# Mutating a nanobody against a bacterial Mut7-C protein

An arginine, long and positively charged, stands on one strand of this site, among phenylalanines, a lysine and glycine-rich loops. The target is a bacterial ubiquitin Mut7-C domain-containing protein, and the binder is a nanobody. Every structure and binding outcome here is computed, not measured.

Target sequence: MKLTVKCFATLMPLTPPGGSLEFHGTDVCDLLRQLSIPESEARIIFVNGIGVEKDALLHDGDRVGIFPPVGGG

Starting nanobody: QVQLVESGGGLVQAGGSLRLSCAASGFTLSNTVAGWYRQAPGKEREFVAAIIWFLGITYYADSVKGRFTISRDNAKNTVYLQMNSLKPEDTAVYYCAVDDLSGRDSGRWTQYWGQGTQVTVSS

Predicted structure:
């Protein structure tokens, strides 16, 4: 499936080139793994503007925003 | 028409303070990530600070932590950057940028940028 992904703040350099990604998993945890982002470095996740947990399922065309931990990051 | 208007830049001596403002019109900031970025001559644009508007959660680049404070004013639809203890290394054009989380443009992130405001810190 294809996703649009943006990493914010100090994670900004980890954003996929062009903001597009061919995704080979099912949920947010799988996405973090594919991006090589440790779960400890991804605290807040938005999917299509809605905050989700890391076990949320992803679908073709989803827009995913990833933020680091507050204050520690 | 969506518009971001920056103000508050200028010339200041090292150790001084400036407060930047970014007023948004044509949309509501409530479902956005608002942020400040800067670009010095010959360098890439770098992240300075961001706020997730509706959560009030703030982020800072390591180079500005403890000196800069991002804040918001819902009533004025405005985001601020208070810059204290300024150093010559802070000299740059500062840009306000807003990322819209609402999903209005399916399959693409909508991002708006201001025109930039010059901050010059003399030693």
């Amino acid at each position: 499936m294809k996703l649009t992904v943006k990493c914010f703040a100090t994670l900004m350099p980890l954003t996929p080139p062009g903001g597009s990604l061919e995704f080979h998993g099912t949920d947010v945890c799988d996405l973090l793994r594919q991006l090589s982002i440790p779960e400890s470095e991804a605290r807040i996740i938005f999917v299509n503007g809605i905050g989700v947990e890391k076990d949320a399922l992803l679908h073709d065309g989803d827009r995913v925003g990833i933020f680091p931990p507050v204050g520690g990051g | 028409q969506v518009q971001l208007v920056e103000s508050g830049g200028g010339l200041v001596q090292a150790g001084g303070s400036l407060r930047l403002s970014c007023a948004a019109s044509g949309f509501t900031l409530s479902n956005t990530v608002a942020g400040w970025y800067r670009q010095a001559p010959g360098k890439e644009r770098e992240f300075v600070a961001a706020i997730i508007w509706f959560l009030g959660i703030t982020y800072y680049a390591d180079s500005v932590k403890g000196r800069f404070t991002i804040s918001r004013d819902n009533a004025k639809n405005t985001v601020y950057l208070q810059m204290n203890s300024l150093k010559p290394e802070d000299t740059a054009v500062y840009y306000c940028a807003v990322d819209d989380l609402s999903g209005r443009d399916s399959g693409r992130w909508t991002q708006y940028w201001g025109q930039g405001t010059q901050v010059t810190v003399s030693s």

Numbering runs sequentially along each chain, without an antibody scheme. All mutations are in the binder, and each mutant is compared with the parent sequence, the best design so far.

At the outset, the binder's CDR2 loop lies against the target's Phe46, Phe67 and Val70. Its CDR3 loop meets the strands bearing the target's Lys6, Phe8 and Arg63.

## Ala34Pro, Tyr59Phe and Gly103Asp

What happens to binding with Ala34Pro, Tyr59Phe and Gly103Asp?

Predicted binding increases, and this mutant becomes the parent sequence. In CDR2, Phe59 keeps the tyrosine's contacts with the target's Ala9, Phe67 and Pro68, but loses Val70 and the hydrogen bond to the Pro68 backbone.

In CDR3, Gly103 only grazes the target's Arg63, whereas Asp103 makes a backbone hydrogen bond to it and brings a complementary charge. The binder's Asp100 gains a similar bond, and its Arg104 meets the target's Asn48. Position 34 in CDR1 makes no lasting contact either way. A better hold on Arg63 may explain the gain, though no mutation is isolated.

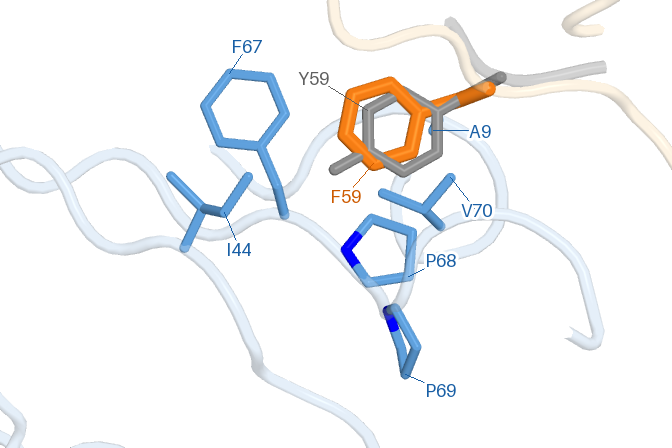
Tyr59Phe near the target's Ala9, Phe67 and Pro68, with the old side chain gray, the new one orange and target residues blue. The close-ups each come from a single predicted structure, whose polar contacts are dashed; the discussion ignores those that don't recur across predictions.

## Ile52Val, Phe54Asp and Asp99Asn

Do Ile52Val, Phe54Asp and Asp99Asn leave binding unchanged?

No, predicted binding drops sharply, and the complex cannot be modelled reliably. In the parent sequence, CDR2's Ile52 rests against the target's Ile44, Phe46 and Phe67, Phe54 leans on Phe46, and CDR3's Asp99 forms a salt bridge with Lys6. Shrinking one nonpolar residue, charging another and neutralising the aspartate could each contribute.

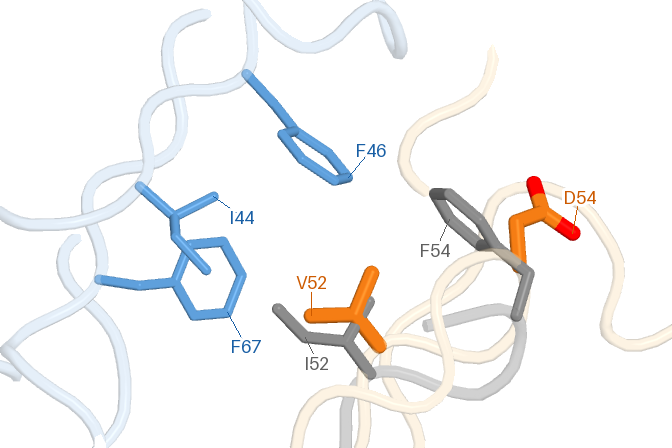
Ile52Val and Phe54Asp beside the target's Ile44, Phe46 and Phe67.

## Asn31Arg and Gln111Ala

Do Asn31Arg and Gln111Ala make the binder stickier?

Yes, it is predicted to be stickier, and both mutations are carried forward. Asn31 in CDR1 has no lasting contact, but the longer arginine hydrogen-bonds to the backbone of the target's Gly49. Position 111 in CDR3 just brushes the target's Lys6, before and after. The binder's Trp109 gains a hydrogen bond to the target's Val64 backbone, while Arg104 leaves Asn48. The new bonds plausibly outweigh that loss.

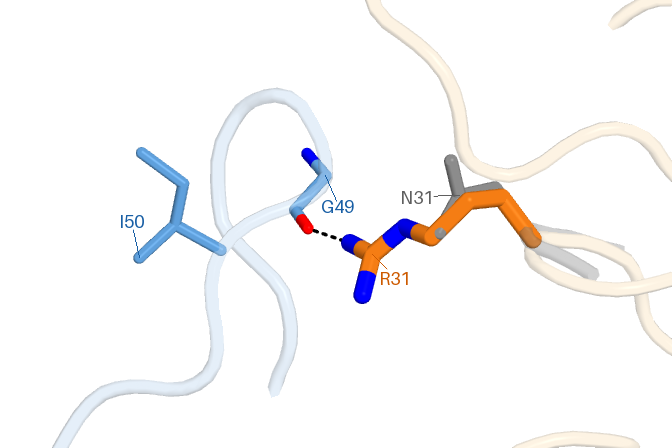
Asn31Arg near the target's Gly49 and Ile50.

## Ser30Asp, Asp99Thr and Arg108Lys

Are Ser30Asp, Asp99Thr and Arg108Lys worth making?

Not for binding, as little change is expected, so the parent sequence stays. Thr99 still touches the target's Lys6 and Phe8, and a hydrogen bond to Lys6 replaces the salt bridge, suggesting that the charge is not indispensable. Position 30 in CDR1 stays uninvolved, and position 108 in CDR3 still only skims the target's Thr4 and Arg63.

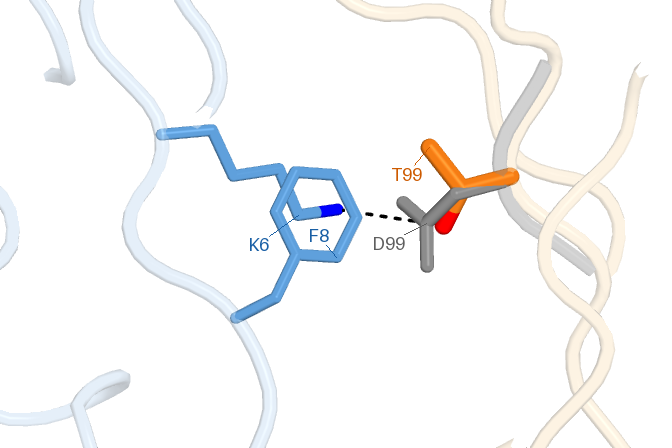
Asp99Thr beside the target's Lys6 and Phe8.

## Ile52Gly, Asp99Asn and Asp103Gly

What would you expect from Ile52Gly, Asp99Asn and Asp103Gly?

Expect much weaker binding, with no dependable model of the complex. Glycine removes the side chain that meets the target's Ile44, Phe46 and Phe67. The other mutations remove the charges that, in the current parent sequence, pair Asp99 with the target's Lys6 and Asp103 with its Arg63. Any of these losses could matter.

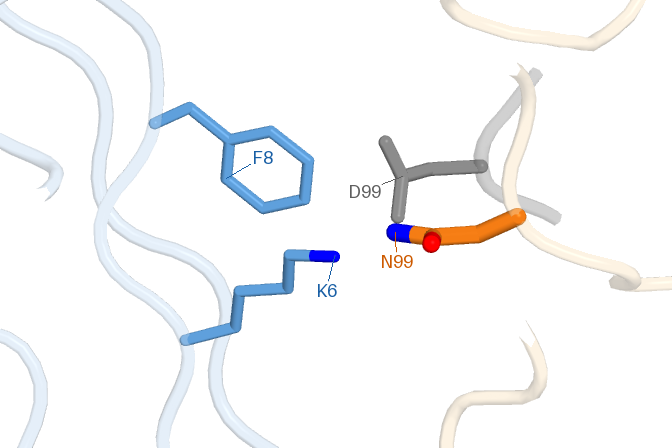
Asp99Asn, laid onto the earlier design's pose, beside the target's Lys6 and Phe8.

## Ile52Val and Phe59Tyr

How would you characterise binding with Ile52Val and Phe59Tyr?

It is predicted to be impaired. Val52, one carbon shorter, keeps the target's Phe67 but loses Ile44 and Phe46, and the binder's Ile57 also leaves Ile44. Tyr59 restores the hydrogen bond to the target's Pro68 backbone, yet the mutant still falls behind. Thinner nonpolar packing is a likely cause, though the tyrosine may share responsibility.

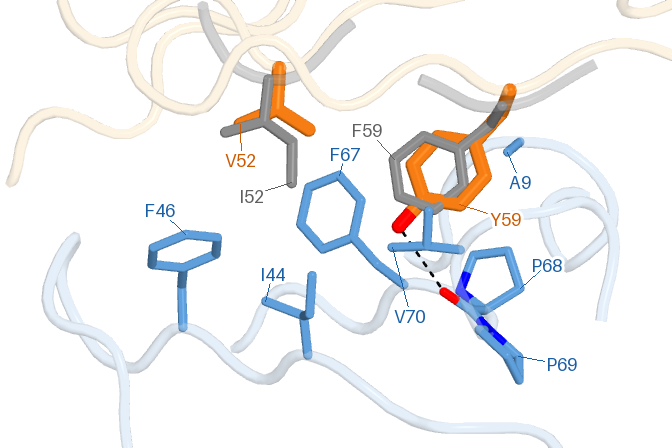
Phe59Tyr and Ile52Val near the target's Ile44, Phe46, Phe67 and Pro68.

## Ile52Asp, Phe54Trp and Arg108Lys

Where does binding go with Ile52Asp, Phe54Trp and Arg108Lys?

Predicted binding decreases steeply, and the binder's placement becomes uncertain. Asp52 would put a charge against the target's Ile44, Phe46 and Phe67, which offer it no partner, and Trp54 needs more room beside Phe46. Lys108 has already appeared in a neutral mutant, so the CDR2 mutations are likelier causes.

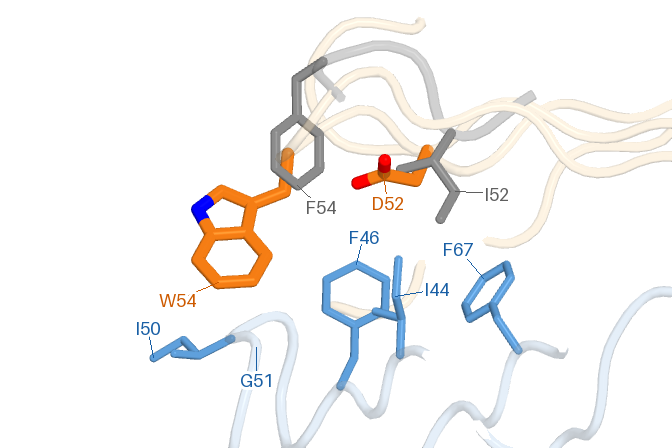
Ile52Asp and Phe54Trp near the target's Ile44, Phe46 and Phe67.

## Leu55Lys, Asp99Leu and Asp103Pro

Does binding stay the same with Leu55Lys, Asp99Leu and Asp103Pro?

No, computed binding goes far down. Lys55 in CDR2 makes fuller contact with the target's Phe46 than leucine does. However, Leu99 touches the target's Lys6 and Phe8 without a salt bridge, and Pro103 only brushes Asn48 and Arg63. The binder's Trp109 also loses its bond to Val64. Leaving both positive target residues without their acidic partners is probably costly.

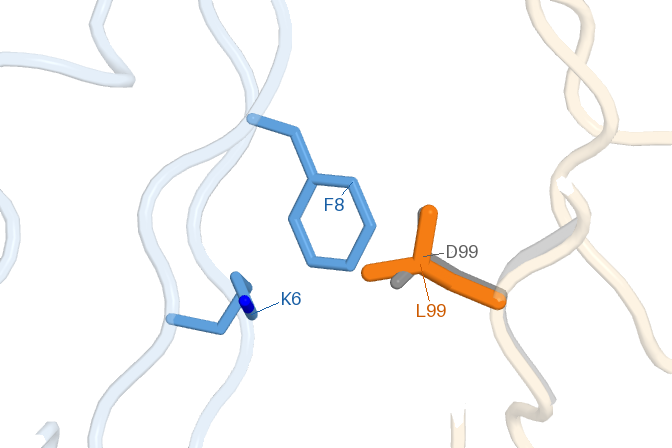
Asp99Leu beside the target's Lys6 and Phe8.

## Phe54Met, Phe59Ser and Gly107Pro

Is the binder stickier with Phe54Met, Phe59Ser and Gly107Pro?

No, it is predicted to be far less sticky, and no convincing complex emerges. The mutations remove one ring from the target's Phe46 and another from its Ala9, Phe67 and Pro68. Proline, rigid and lacking an amide hydrogen, may also disrupt the backbone hydrogen bond from CDR3's Gly107 to the target's Thr4.

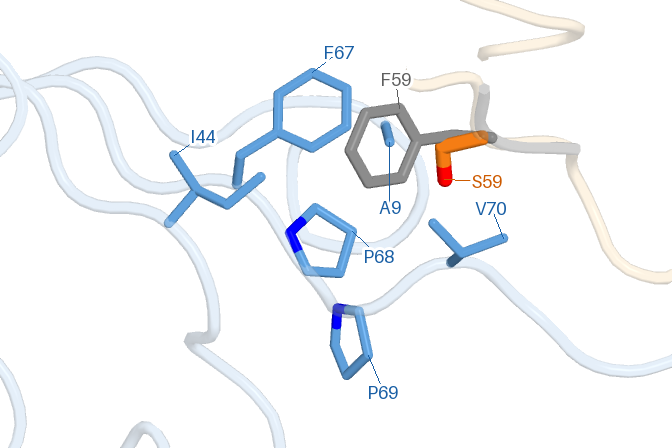
Phe59Ser near the target's Ala9, Phe67 and Pro68.

## Asp99Gly and Asp103Tyr

Would Asp99Gly and Asp103Tyr pay off?

Probably not, since binding is predicted to fall. Gly99 loses the target's Lys6 and scarcely reaches Phe8. Tyr103 lies against the target's Asn48 and Arg63, but its ring apparently does not make up for the lost salt bridges.

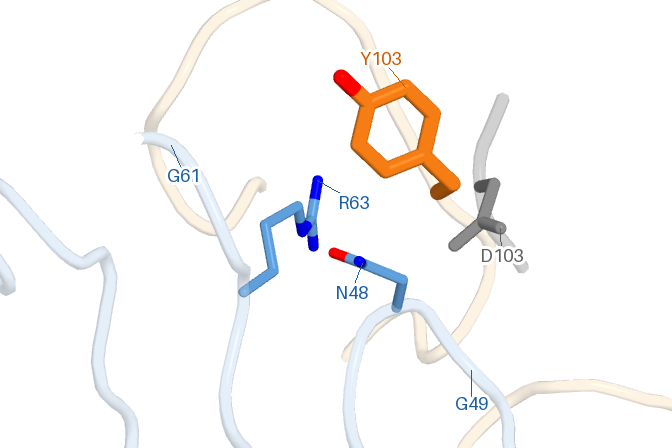
Asp103Tyr near the target's Asn48 and Arg63.

## Ile52Leu, Leu55Gly and Asp99Pro

What should you expect of Ile52Leu, Leu55Gly and Asp99Pro?

Expect far weaker binding, with no trustworthy bound arrangement. Leu52 stays nonpolar but branches differently, which may fit the target's Ile44, Phe46 and Phe67 less well. Gly55 gives up only a marginal contact with Phe46. Pro99 cannot pair with the target's Lys6 and may distort CDR3, so the leucine cannot be judged alone.

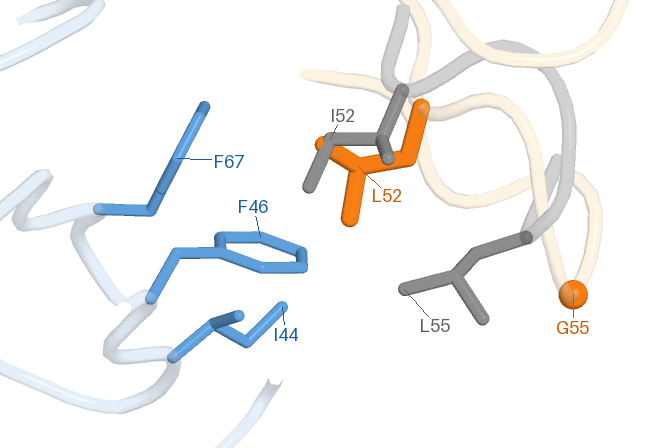
Ile52Leu and Leu55Gly, laid onto the earlier design's pose, near the target's Ile44, Phe46 and Phe67.

## Thr58Ile and Phe59Met

How is binding best described with Thr58Ile and Phe59Met?

Impaired binding is predicted. Ile58 in CDR2 remains peripheral, grazing the target's Val70 and now Gly71. Met59 keeps Ala9, Phe67 and Pro68, while the binder's Ile52 loses the target's Ile44. The contacts explain little, though a flat ring may suit this surface better than a flexible chain.

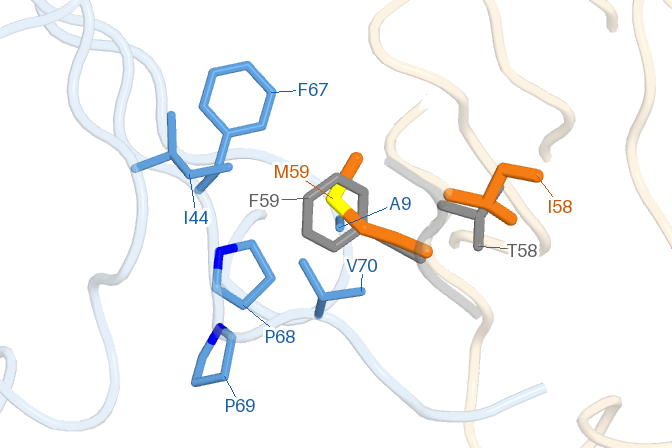
Phe59Met and Thr58Ile near the target's Ala9, Phe67, Pro68 and Val70.

## Ser102Ala, Ser106Lys and Arg108Lys

What happens if Ser102Ala, Ser106Lys and Arg108Lys enter CDR3?

Predicted binding increases, making this the new parent sequence. Position 108 goes from skimming the target's Thr4 and Arg63 to a backbone hydrogen bond with Arg63, and the binder's Trp109 gains contact with Thr4. Ala102 only brushes Arg63, as serine does, and position 106 stays uninvolved. Lys108 lacks this bond in the earlier neutral mutant, so the mutations may together settle the loop.

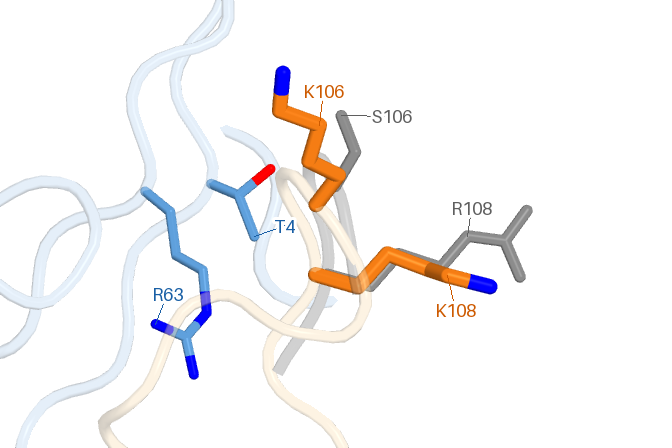
Arg108Lys and Ser106Lys near the target's Thr4 and Arg63.

## Ala102Glu and Ala111Met

Is binding unaffected by Ala102Glu and Ala111Met?

No, modelled binding goes down. Glu102 forms no salt bridge with the target's nearby Arg63, and Met111 still only grazes Lys6. The binder's Asp103 loses the target's Asn48, while Phe47 gains Met12 and Ile52 gains Phe46. These mixed changes do not clearly explain the decline.

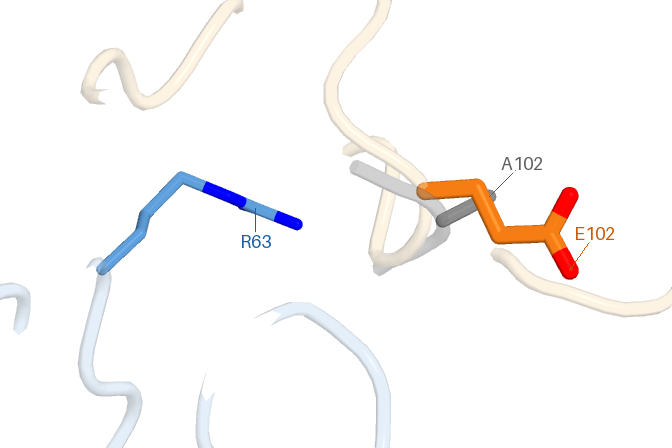
Ala102Glu near the target's Arg63.

## Ile57Tyr and Ala111Tyr

Do Ile57Tyr and Ala111Tyr help the binder stick?

No, it is predicted to be less sticky. Tyr57 in CDR2 keeps the target's Ile44 and adds Val70, while Tyr111 makes no lasting contact. The binder's Asp100 loses its bond to the target's Arg63, and Trp109 loses both Thr4 and its bond to Val64. A looser CDR3 may outweigh the added packing.

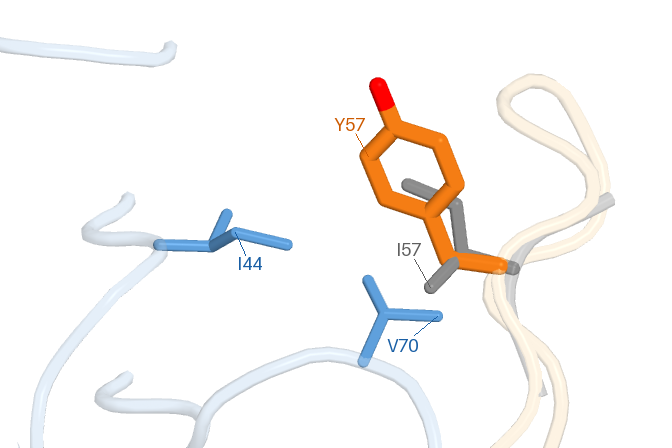
Ile57Tyr beside the target's Ile44 and Val70.

## Asp99Tyr, Leu101Gln and Gly107Asn

Is it worth introducing Asp99Tyr, Leu101Gln and Gly107Asn?

Probably not, as a large fall in binding is predicted. Tyr99 trades the salt bridge with the target's Lys6 for a hydrogen bond, as threonine does, but is far bulkier. Gln101 keeps the target's Phe46 and the backbone bond to Arg63 but loses Phe67, and Asn107 loses the bond to Thr4. The binder's Asp103 keeps only a backbone bond to Arg63, and Lys108 loses its own, suggesting that CDR3 shifts.

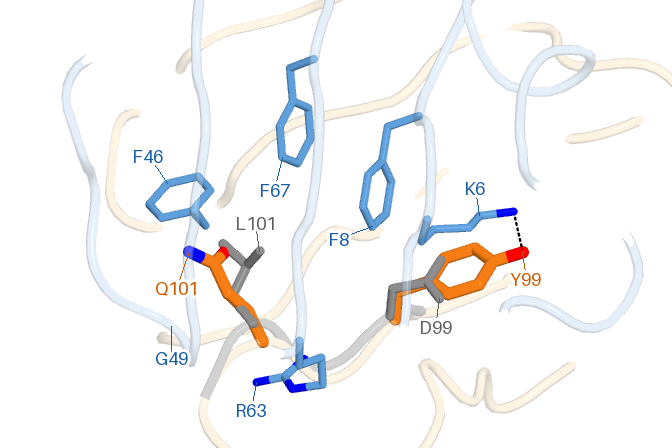
Leu101Gln and Asp99Tyr near the target's Lys6, Phe8, Phe46 and Phe67.

## Ile57Lys, Leu101Asn and Gly107Ser

What would Ile57Lys, Leu101Asn and Gly107Ser be expected to do?

Expect much weaker binding. Lys57 keeps the target's Ile44 and adds Val70. Asn101 hydrogen-bonds to the target's Gly49 backbone but loses Phe67 and the bond to Arg63, while Ser107 loses the bond to Thr4. The binder's Arg31 and Asp100 also lose their hydrogen bonds, despite some new contacts elsewhere. Position 101 may need a nonpolar side chain and position 107 a flexible glycine, but neither is tested alone.

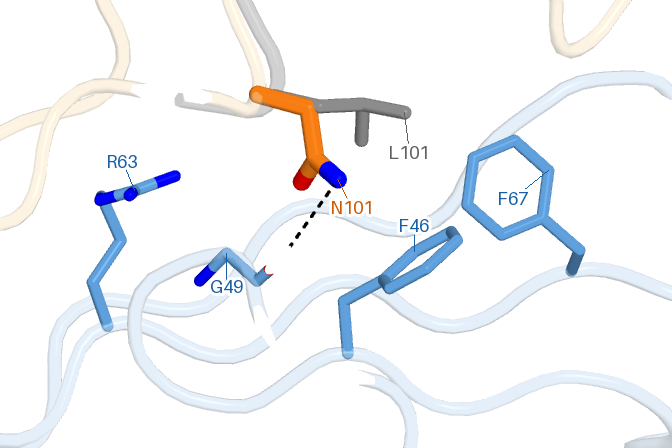
Leu101Asn near the target's Phe46, Gly49, Arg63 and Phe67.

## The resulting design

The best design carries Asn31Arg, Ala34Pro, Tyr59Phe, Ser102Ala, Gly103Asp, Ser106Lys, Arg108Lys and Gln111Ala. It is predicted to bind far better than the start, with moderate confidence in the modelled interface.

Final nanobody: QVQLVESGGGLVQAGGSLRLSCAASGFTLSRTVPGWYRQAPGKEREFVAAIIWFLGITFYADSVKGRFTISRDNAKNTVYLQMNSLKPEDTAVYYCAVDDLADRDKGKWTAYWGQGTQVTVSS

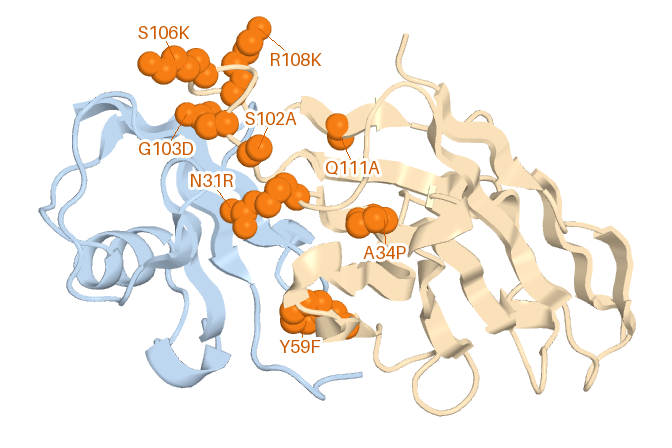
The whole final complex, with the target pale blue, the binder pale orange and side chains that differ from the start as orange spheres.

## What does this target want from a binder?

The predictions favor nonpolar side chains over the target's Ile44, Phe46 and Phe67, supplied by the binder's Ile52, Phe54, Ile57, Phe59 and Leu101. The binder's Val33, Tyr37, Phe47 and Trp109 add packing, though none is varied here.

They also favor Asp99 opposite the target's Lys6, with threonine tolerated in one mutant, and Asp103 opposite its Arg63. Backbone hydrogen bonds from the binder's positions 100, 101 and 108 converge on that arginine, while Gly107 holds the target's Thr4 and Arg31 reaches its Gly49.

Since mutations always come in groups, the cautions are inferences. The predictions argue against replacing Ile52, even conservatively, removing the rings at 54 and 59, making 101 polar, giving 107 a side chain, adding bulk at 111, or removing both salt-bridging aspartates.